# Fitting a helical minibinder to a DUF1330 protein

This site asks a binder to cover exposed hydrophobic side chains while accommodating the charged and polar groups around them. The target is a DUF1330 domain-containing protein from a SAR86 cluster bacterium. Its helices and strands present a patch of methionine, isoleucine and alanine, bordered by glutamates, glutamines and an arginine.

Target sequence: MSDKDKPVYLVANLAVKDLEDFIQRYGAGVMPQLQKAGAEILAAAQPQLLEGNQGINRTVLIRFPNADIANNWYSSEEYQPLKNLRINELTTSGSAVFVEAFDPDAT

Starting minibinder, 93 residues: SKEELKRILAEYLFGLMYLAVKLLAAEGGYQELADKVADSFIRQQNLEGTRRGRAAKKLLRSLADAYEKNKKGFDEKEAVQKFYKEAKREFSR

The predicted pose of the binder on its target:
Amino acid sequence: MSDKDKPVYLVANLAVKDLEDFIQRYGAGVMPQLQKAGAEILAAAQPQLLEGNQGINRTVLIRFPNADIANNWYSSEEYQPLKNLRINELTTSGSAVFVEAFDPDAT
Amino acid sequence: SKEELKRILAEYLFGLMYLAVKLLAAEGGYQELADKVADSFIRQQNLEGTRRGRAAKKLLRSLADAYEKNKKGFDEKEAVQKFYKEAKREFSR
Repeated sequence: MSDKDKPVYLVANLAVKDLEDFIQRYGAGVMPQLQKAGAEILAAAQPQLLEGNQGINRTVLIRFPNADIANNWYSSEEYQPLKNLRINELTTSGSAVFVEAFDPDAT
Repeated sequence: SKEELKRILAEYLFGLMYLAVKLLAAEGGYQELADKVADSFIRQQNLEGTRRGRAAKKLLRSLADAYEKNKKGFDEKEAVQKFYKEAKREFSR
């Protein structure tokens, strides 16, 4: 499997102001885009804090088929209004990163 | 607590909305798929024999029926928002 075929995970840690509002206004718009991208939501929940003091209340884990698809979606014109809504209105803080799938026996 | 109950409700709605989106993305067999995903949701959420379980199945079947009858011009974004509002009403009763 080449690096272009390796899955990429979006890991987001968010301080959501109002969960119901977030799901309705952001989630409803993003879910169709993720479906078209072949992405799959693996986790979307209130995290259990084990250590640290992050001040976040929603952790999201999404698998994309590969990095190209993930990056194209994140930078797409279709996503930008939803991204701006999330960052500027629906959350007070957070982070979002892409991480490649762990494959220790790849050659 | 009241906050925990709100969170639990929101998670039900999140799950149902996600299933609605996947249903609308299917290429056919909408009624059969609606039944399958509703049954899986009901089992996974331990809603067998409950009003919420029956509501989940009814909502997904209704969405499948509406989509099947009017595919051309179907506004997926509006339909998902409407589905969310209906699910919220049914799960809040």

In the starting model, binder helix 1 lays Phe14, Met17, Tyr18 and Val21 around target Met31, with Phe14 also reaching target Ile23, Ile41 and Ala44. On either side, binder Glu11 pairs with target Arg58 and binder Lys22 hydrogen-bonds to target Gln35. Binder helix 4 adds Gln81, Tyr84 and Lys88 along target Glu20 and Gln24.

All structures and binding effects described here come from prediction rather than measurement. Each variant is made from, and compared with, the baseline, meaning the best design so far.

## 1. Lysine 88 to arginine

Changing binder lysine 88 to arginine leaves predicted binding about the same. Either side chain extends from helix 4 to lie against target Glu20 and form a salt bridge with it. The broader guanidinium group apparently offers nothing extra, and the baseline keeps lysine.

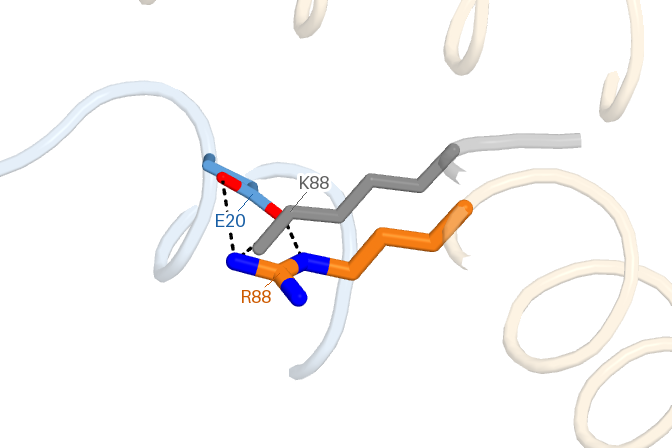
Lysine 88 to arginine beside target Glu20, with the old side chain gray, the new one orange and target residues blue. In every panel, a dashed line is a polar contact in that particular model; only those that persist from model to model count as bonds in the text.

## 2. Methionine 17 to glutamine

The calculation disfavors methionine 17 to glutamine, in helix 1. Methionine rests against target Ile23, Ala28 and Met31; glutamine still meets Ala28 and Met31 but engages Ile23 through a backbone hydrogen bond. Binder Tyr18 also loses its bond to the backbone of target Ile41. Burying an amide among these nonpolar groups probably costs more than the new bond repays.

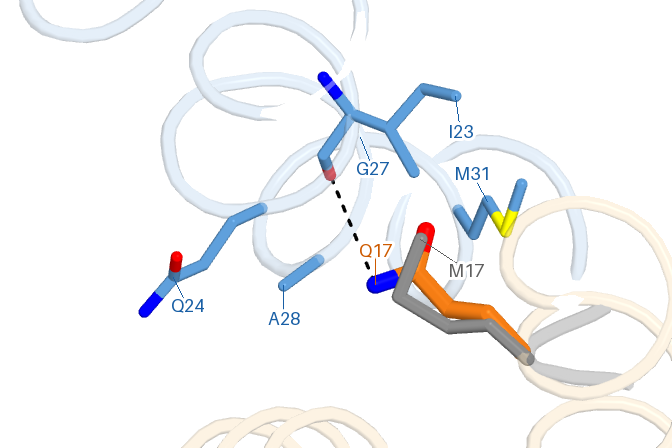
Methionine 17 to glutamine, with target Ile23, Ala28 and Met31.

## 3. Alanine 10 to valine, tyrosine 84 to aspartate

Together, alanine 10 to valine and tyrosine 84 to aspartate are predicted to impair binding severely. In the baseline, binder Ala10 touches target Leu19, while binder Tyr84 hydrogen-bonds to target Glu20 and leans on target Gln24. The variant cannot be placed reliably, so its contacts are unknown. An acid near Glu20 and a β-branched residue in a helix are both plausible liabilities, but neither is isolated.

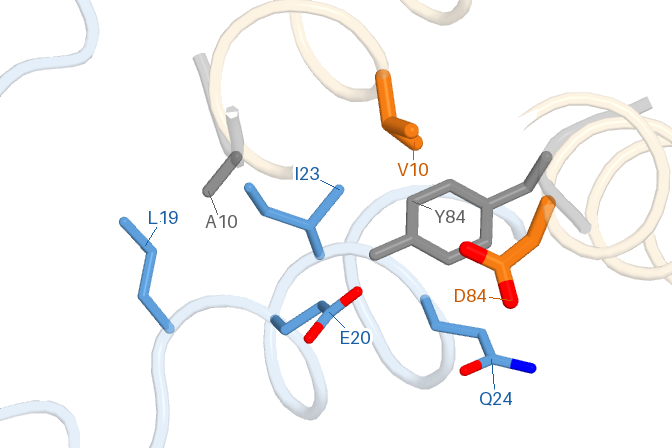
Alanine 10 to valine and tyrosine 84 to aspartate, overlaid on the earlier pose, with target Leu19, Glu20, Ile23 and Gln24.

## 4. Glutamate 11 to isoleucine, lysine 85 to glutamate

With glutamate 11 to isoleucine and lysine 85 to glutamate, the modelled interaction gets weaker. Binder Ile11 cannot replace the salt bridge to target Arg58 and finds no lasting partner. Binder Glu85 hydrogen-bonds to target Gln24, which the lysine only grazes. Elsewhere, binder Lys6 gains a salt bridge to target Asp18, and binder Tyr84 loses its bond to target Glu20. Losing the Arg58 pairing is a reasonable suspect, although either substitution could contribute.

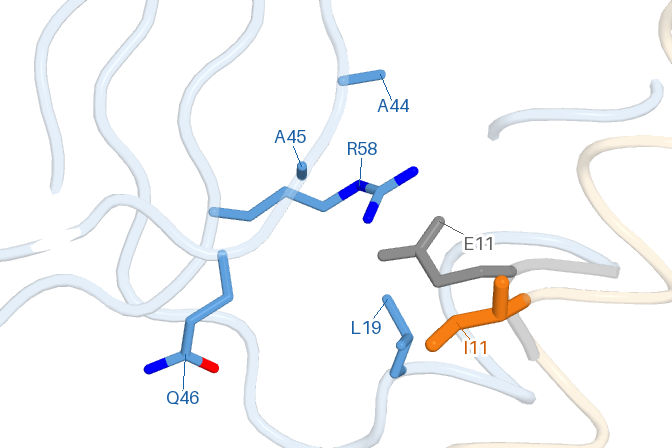
Glutamate 11 to isoleucine near target Leu19, Gln46 and Arg58.

## 5. Alanine 25 to asparagine

Alanine 25 to asparagine is predicted to be harmless, without being helpful. Both residues sit against target Gln35 at the end of the contact strip on helix 1. The amide adds no hydrogen bond to the target, which suggests a tolerant edge position. The starting design remains the baseline.

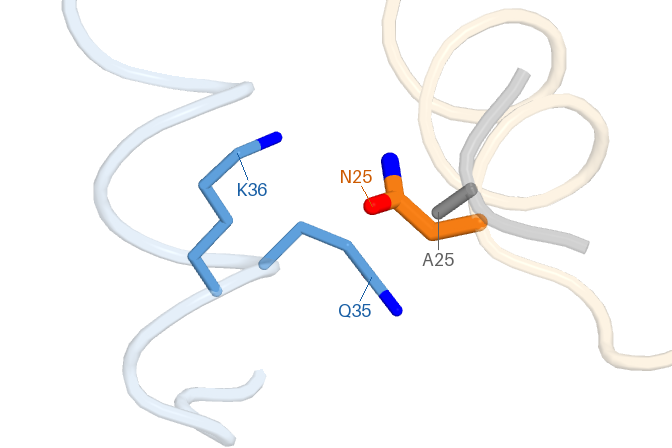
Alanine 25 to asparagine beside target Gln35 and Lys36.

## 6. Lysine 88 to leucine

Lysine 88 to leucine is predicted to improve binding. Leucine stays against target Glu20 but gives up the salt bridge. Binder Glu11 switches from target Arg58 to the backbone of target Gln46, binder Lys77 meets target Gly29, and binder Tyr84 loses its bond to Glu20.

These exchanges do not clearly explain the gain. Exposed salt bridges often contribute little, and leucine may offer good helix propensity with useful nonpolar contact. Leu88 is carried forward.

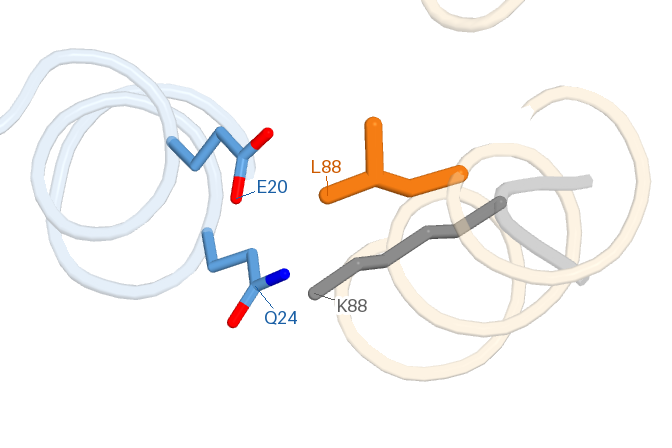
Lysine 88 to leucine, with target Glu20 and Gln24.

## 7. Methionine 17 to tyrosine, glutamate 76 to alanine

The combination of methionine 17 to tyrosine and glutamate 76 to alanine is strongly favored by the calculation. Binder Tyr17 preserves the contacts with target Ile23, Ala28 and Met31 and adds a hydrogen bond to target Gln24. On helix 4, Ala76 gives up the glutamate's contact with target Pro32. Binder Leu13 now meets Ile23 and Gln24, and binder Glu11 returns to target Arg58, while contacts with target Gln46 and Gly29 lapse.

Tyrosine plausibly suits this spot because its ring covers the hydrophobic patch while its hydroxyl can reach the polar rim. Still, the gain belongs to the pair, and both substitutions join Leu88 in the baseline.

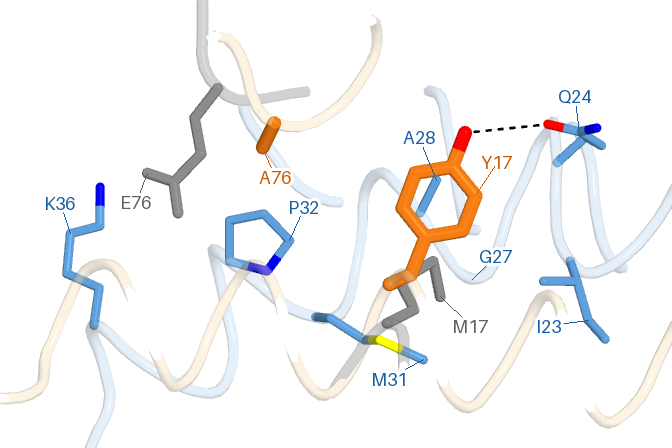
Methionine 17 to tyrosine and glutamate 76 to alanine, with target Ile23, Gln24, Ala28, Met31 and Pro32.

## 8. Lysine 22 to valine, tyrosine 84 to histidine

Lysine 22 to valine with tyrosine 84 to histidine makes the modelled interaction much weaker. In this baseline, binder Lys22 hydrogen-bonds to target Gln35 and pairs with target Glu40, while binder Tyr84 engages target Glu20. Neither replacement holds a contact, and binder Tyr17 and Gln81 lose their bonds to target Gln24. Polar contacts thus fail on both flanks of the patch, and this variant alone cannot apportion the damage.

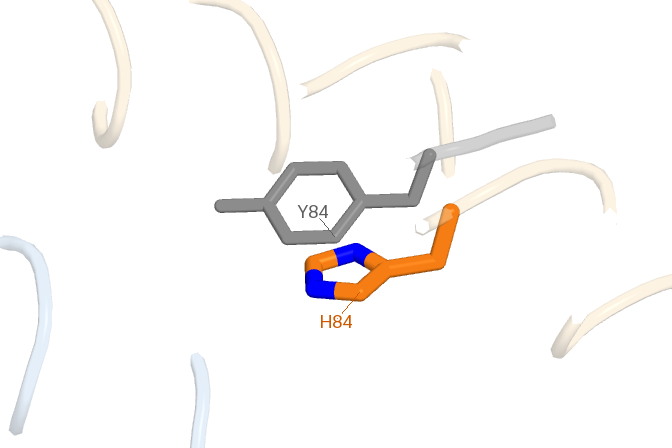
Tyrosine 84 to histidine, with the old binder overlaid on the new pose and no target residue close enough to draw.

## 9. Tyrosine 84 to serine

The calculation is essentially indifferent to tyrosine 84 to serine. The short side chain loses both the hydrogen bond and the nonpolar contact with target Glu20, so these appear dispensable here. That shifts suspicion in variant 8 toward the loss of binder Lys22, although histidine need not behave like serine. The baseline retains Tyr84.

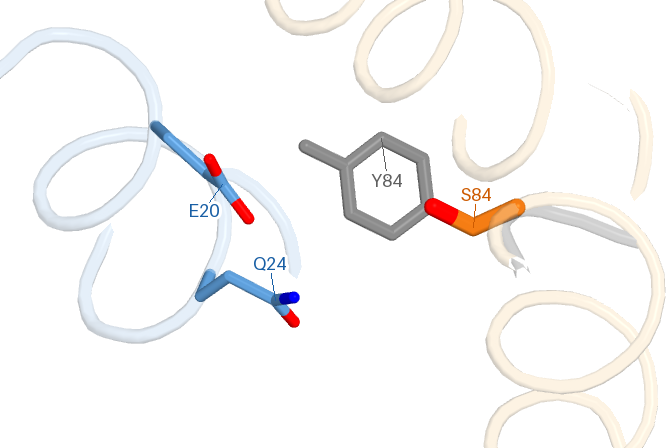
Tyrosine 84 to serine, with target Glu20 and Gln24.

## 10. Glutamate 11 to phenylalanine

Glutamate 11 to phenylalanine is predicted to be harmful. The ring touches target Leu19, as glutamate does, but cannot form the salt bridge with target Arg58. Together with variant 4, this suggests that a hydrophobic group is a poor replacement for the carboxylate. In variant 6, where losing that bridge is tolerated, the glutamate remains and finds another polar partner.

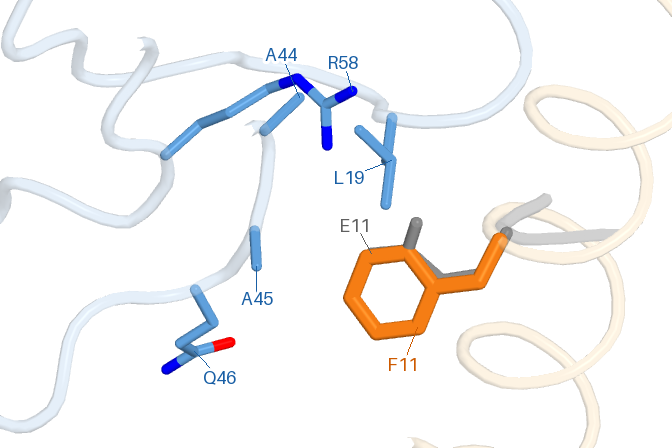
Glutamate 11 to phenylalanine near target Leu19, Gln46 and Arg58.

## 11. Lysine 85 to glutamate

On its own, lysine 85 to glutamate has little effect on computed binding. Neither residue keeps a contact with the target in this background, and binder Tyr17 slips off target Ile23 at no evident cost. This points toward binder Ile11 as the problem in variant 4, though the baseline has changed since then. Lys85 stays.

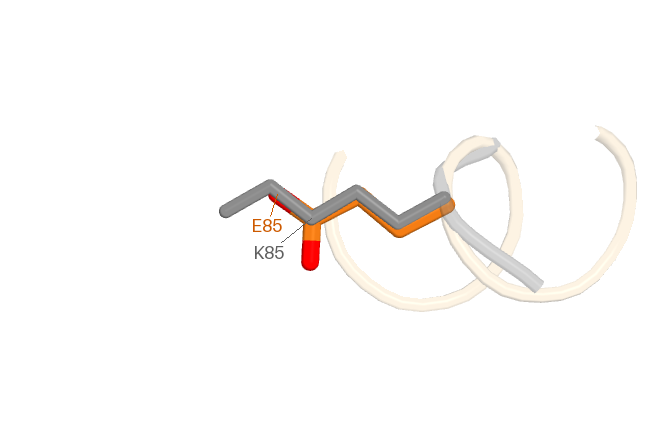
Lysine 85 to glutamate, with no target residue near enough to be shown.

## 12. Leucine 13 to alanine, tyrosine 84 to glutamate

Pairing leucine 13 to alanine with tyrosine 84 to glutamate is predicted to impair binding. Binder Leu13 covers target Ile23 and Gln24, whereas alanine only brushes Ile23. Binder Glu84 hydrogen-bonds to Gln24 but brings its negative charge close to target Glu20. Binder Tyr17 also leaves Ile23, and binder Gln81 loses its bond to Gln24. Since serine is tolerated at 84, repulsion or reduced coverage at 13 seems a likelier cause than the missing ring.

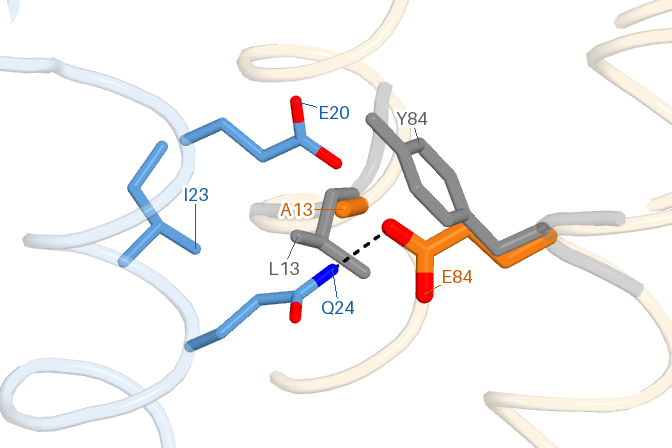
Leucine 13 to alanine and tyrosine 84 to glutamate, with target Glu20, Ile23 and Gln24.

## 13. Alanine 10 to tyrosine, valine 21 to tyrosine

Alanine 10 to tyrosine plus valine 21 to tyrosine is disfavored by the calculation. For all its bulk, binder Tyr10 reaches only the alanine's partners, target Leu19 and Glu20. Binder Tyr21 keeps the valine's contacts with target Met31 and Pro32 but loses target Gln35, as does neighboring binder Lys22. The ring at 21 may disturb the fit around Gln35, though a cost at 10 is also possible.

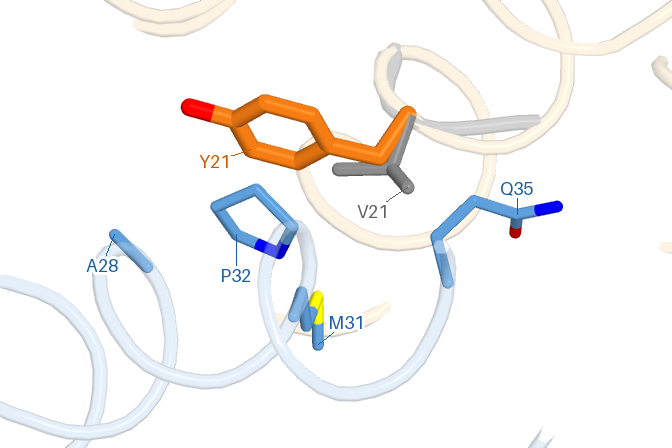
Valine 21 to tyrosine, with target Ala28, Met31, Pro32 and Gln35.

## 14. Leucine 13 to aspartate, tyrosine 18 to leucine

After leucine 13 to aspartate and tyrosine 18 to leucine, the modelled interaction is far weaker. Binder Asp13 scarcely reaches the leucine's partners, target Ile23 and Gln24, while position 18 still meets target Met31. The binder shifts, its Tyr17 disengaging from Ile23 and Gln24 and its Lys22 losing the bond to target Gln35. A short carboxylate is probably a poor cover for isoleucine, but removing the ring at 18 may matter too.

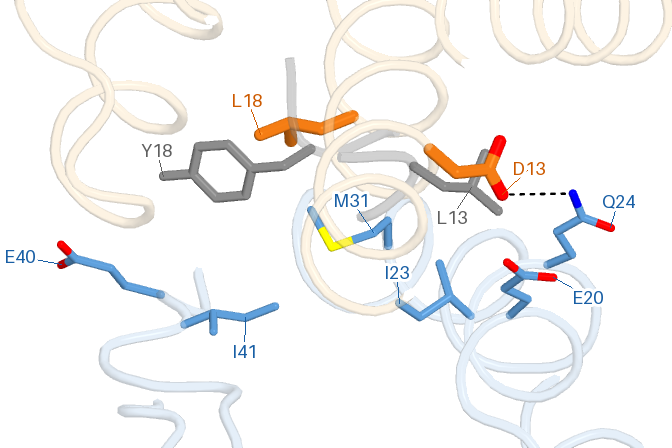
Leucine 13 to aspartate and tyrosine 18 to leucine, with target Ile23, Gln24, Met31 and Ile41.

## 15. Tyrosine 18 to phenylalanine

Tyrosine 18 to phenylalanine comes out about neutral in the calculation. The ring remains against target Met31 and now also touches target Ile41. The hydroxyl therefore seems unnecessary in this background, but removing it brings no clear benefit, so the baseline keeps tyrosine.

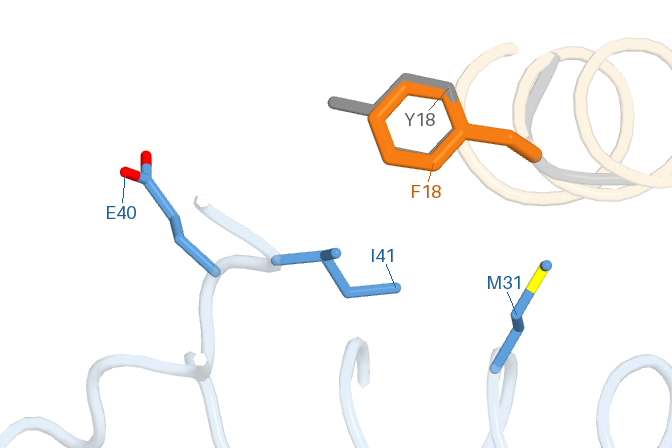
Tyrosine 18 to phenylalanine beside target Met31, Glu40 and Ile41.

## 16. Lysine 22 to glycine, glutamine 44 to histidine

Lysine 22 to glycine together with glutamine 44 to histidine is predicted to be very harmful. No dependable binding arrangement emerges, so we can reason only from the baseline, where binder Gln44, in helix 2, has no persistent target partner. Glycine removes the side chain serving target Gln35 and Glu40 and may loosen helix 1. It is the likelier cause, although the pair does not isolate it.

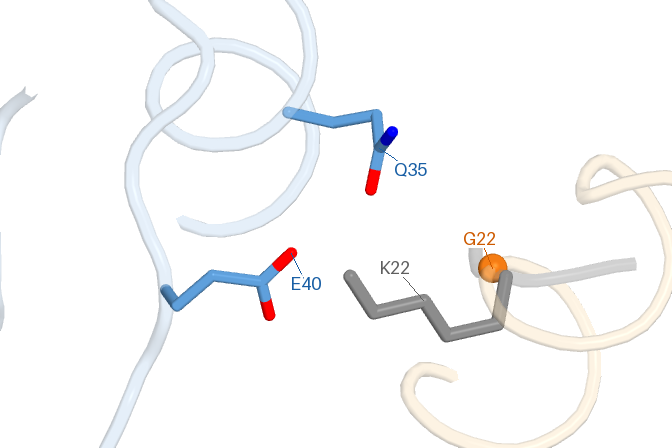
Lysine 22 to glycine, overlaid on the earlier pose, with target Gln35 and Glu40.

## 17. Phenylalanine 14 to isoleucine, lysine 22 to serine

With phenylalanine 14 to isoleucine and lysine 22 to serine, predicted binding falls sharply. Binder Phe14 spans target Ile23, Met31, Ile41 and Ala44, whereas isoleucine reaches only Ile23. Binder Ser22 holds neither target Gln35 nor Glu40. Binder Ala10 also leaves target Glu20, and binder Tyr18 leaves Met31. Both the hydrophobic center and its polar edge lose contacts, and either loss could account for the result.

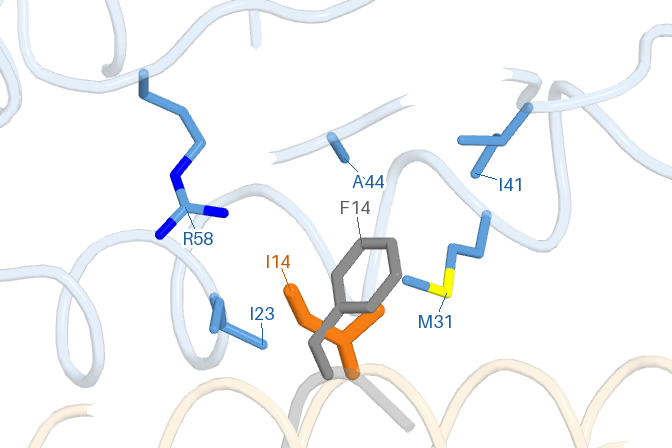
Phenylalanine 14 to isoleucine among target Ile23, Met31, Ile41 and Ala44.

## 18. Glutamine 44 to tryptophan

Glutamine 44 to tryptophan leaves the modelled interaction much as it is. Neither side chain settles against the target, and binder Tyr18 loses touch with target Met31 without an apparent penalty. Tolerance of so large a residue supports, without proving, the idea that glycine drives the loss in variant 16. The substitution is not kept.

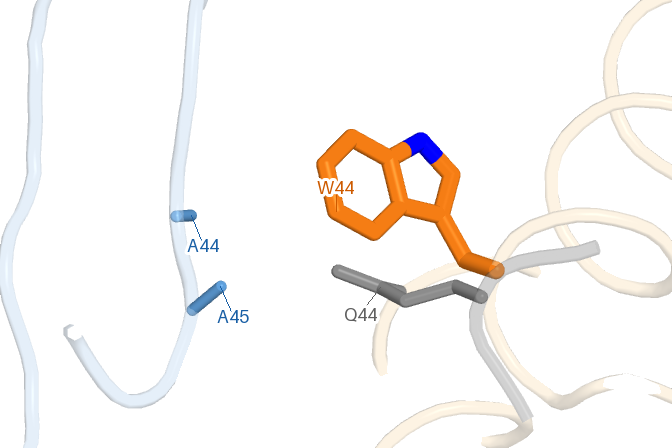
Binder glutamine 44 to tryptophan, with target Ala44 and Ala45.

## 19. Alanine 10 to leucine, phenylalanine 14 to leucine

Alanine 10 to leucine combined with phenylalanine 14 to leucine is strongly disfavored by the calculation. Binder Leu10 keeps the contacts with target Leu19 and Glu20. Binder Leu14 retains target Met31 but misses target Ile23, Ile41 and Ala44. Binder Tyr17 also loses Met31, and binder Tyr84 releases Glu20. As in variant 17, a branched aliphatic side chain seems unable to span the surface that the ring covers, though extra bulk at 10 could contribute.

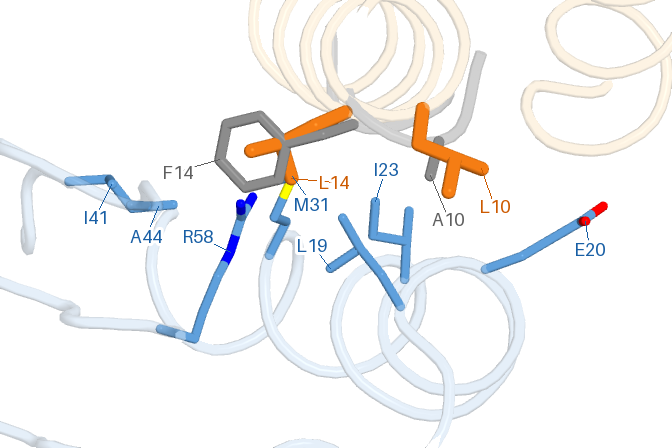
Alanine 10 to leucine and phenylalanine 14 to leucine, with target Leu19, Glu20, Ile23, Met31, Ile41 and Ala44.

## The final design and what this target wants

The best design is variant 7, which carries methionine 17 to tyrosine, glutamate 76 to alanine and the earlier lysine 88 to leucine. It is predicted to bind far better than the start, and its interface is modelled with confidence.

Final sequence: SKEELKRILAEYLFGLYYLAVKLLAAEGGYQELADKVADSFIRQQNLEGTRRGRAAKKLLRSLADAYEKNKKGFDAKEAVQKFYKEALREFSR

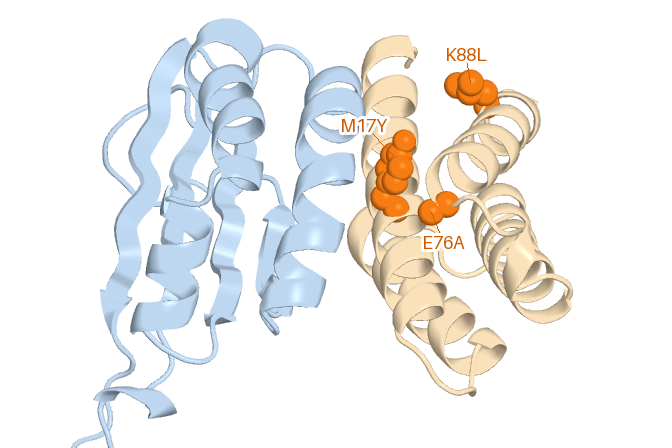
The final complex, with the target pale blue, the binder pale orange and side chains that differ from the start as orange spheres.

The predictions favor a broad hydrophobic face on binder helix 1. Phe14 spans target Ile23, Met31, Ile41 and Ala44, while Tyr17 covers the adjoining surface and hydrogen-bonds to target Gln24. Binder Leu13 and Val21 complete the face, along with either tyrosine or phenylalanine at 18. Glutamine at 17 is disfavored. So are variants with aliphatic residues at 14, small or acidic residues at 13, or larger residues at 10 or 21, although that evidence comes from paired substitutions.

At the edges, the predictions favor complementary charges: binder Glu11 facing target Arg58, and binder Lys22 facing target Gln35 and Glu40. A hydrophobic residue at 11 is disfavored, and every variant lacking Lys22 is predicted to bind far worse, though each carries a second substitution.

Helix 4 appears more forgiving. The calculation prefers leucine to lysine at 88 and accepts serine at 84 or glutamate at 85. Both paired variants with an acid at 84 are disfavored, so negative charge is probably best kept away from target Glu20.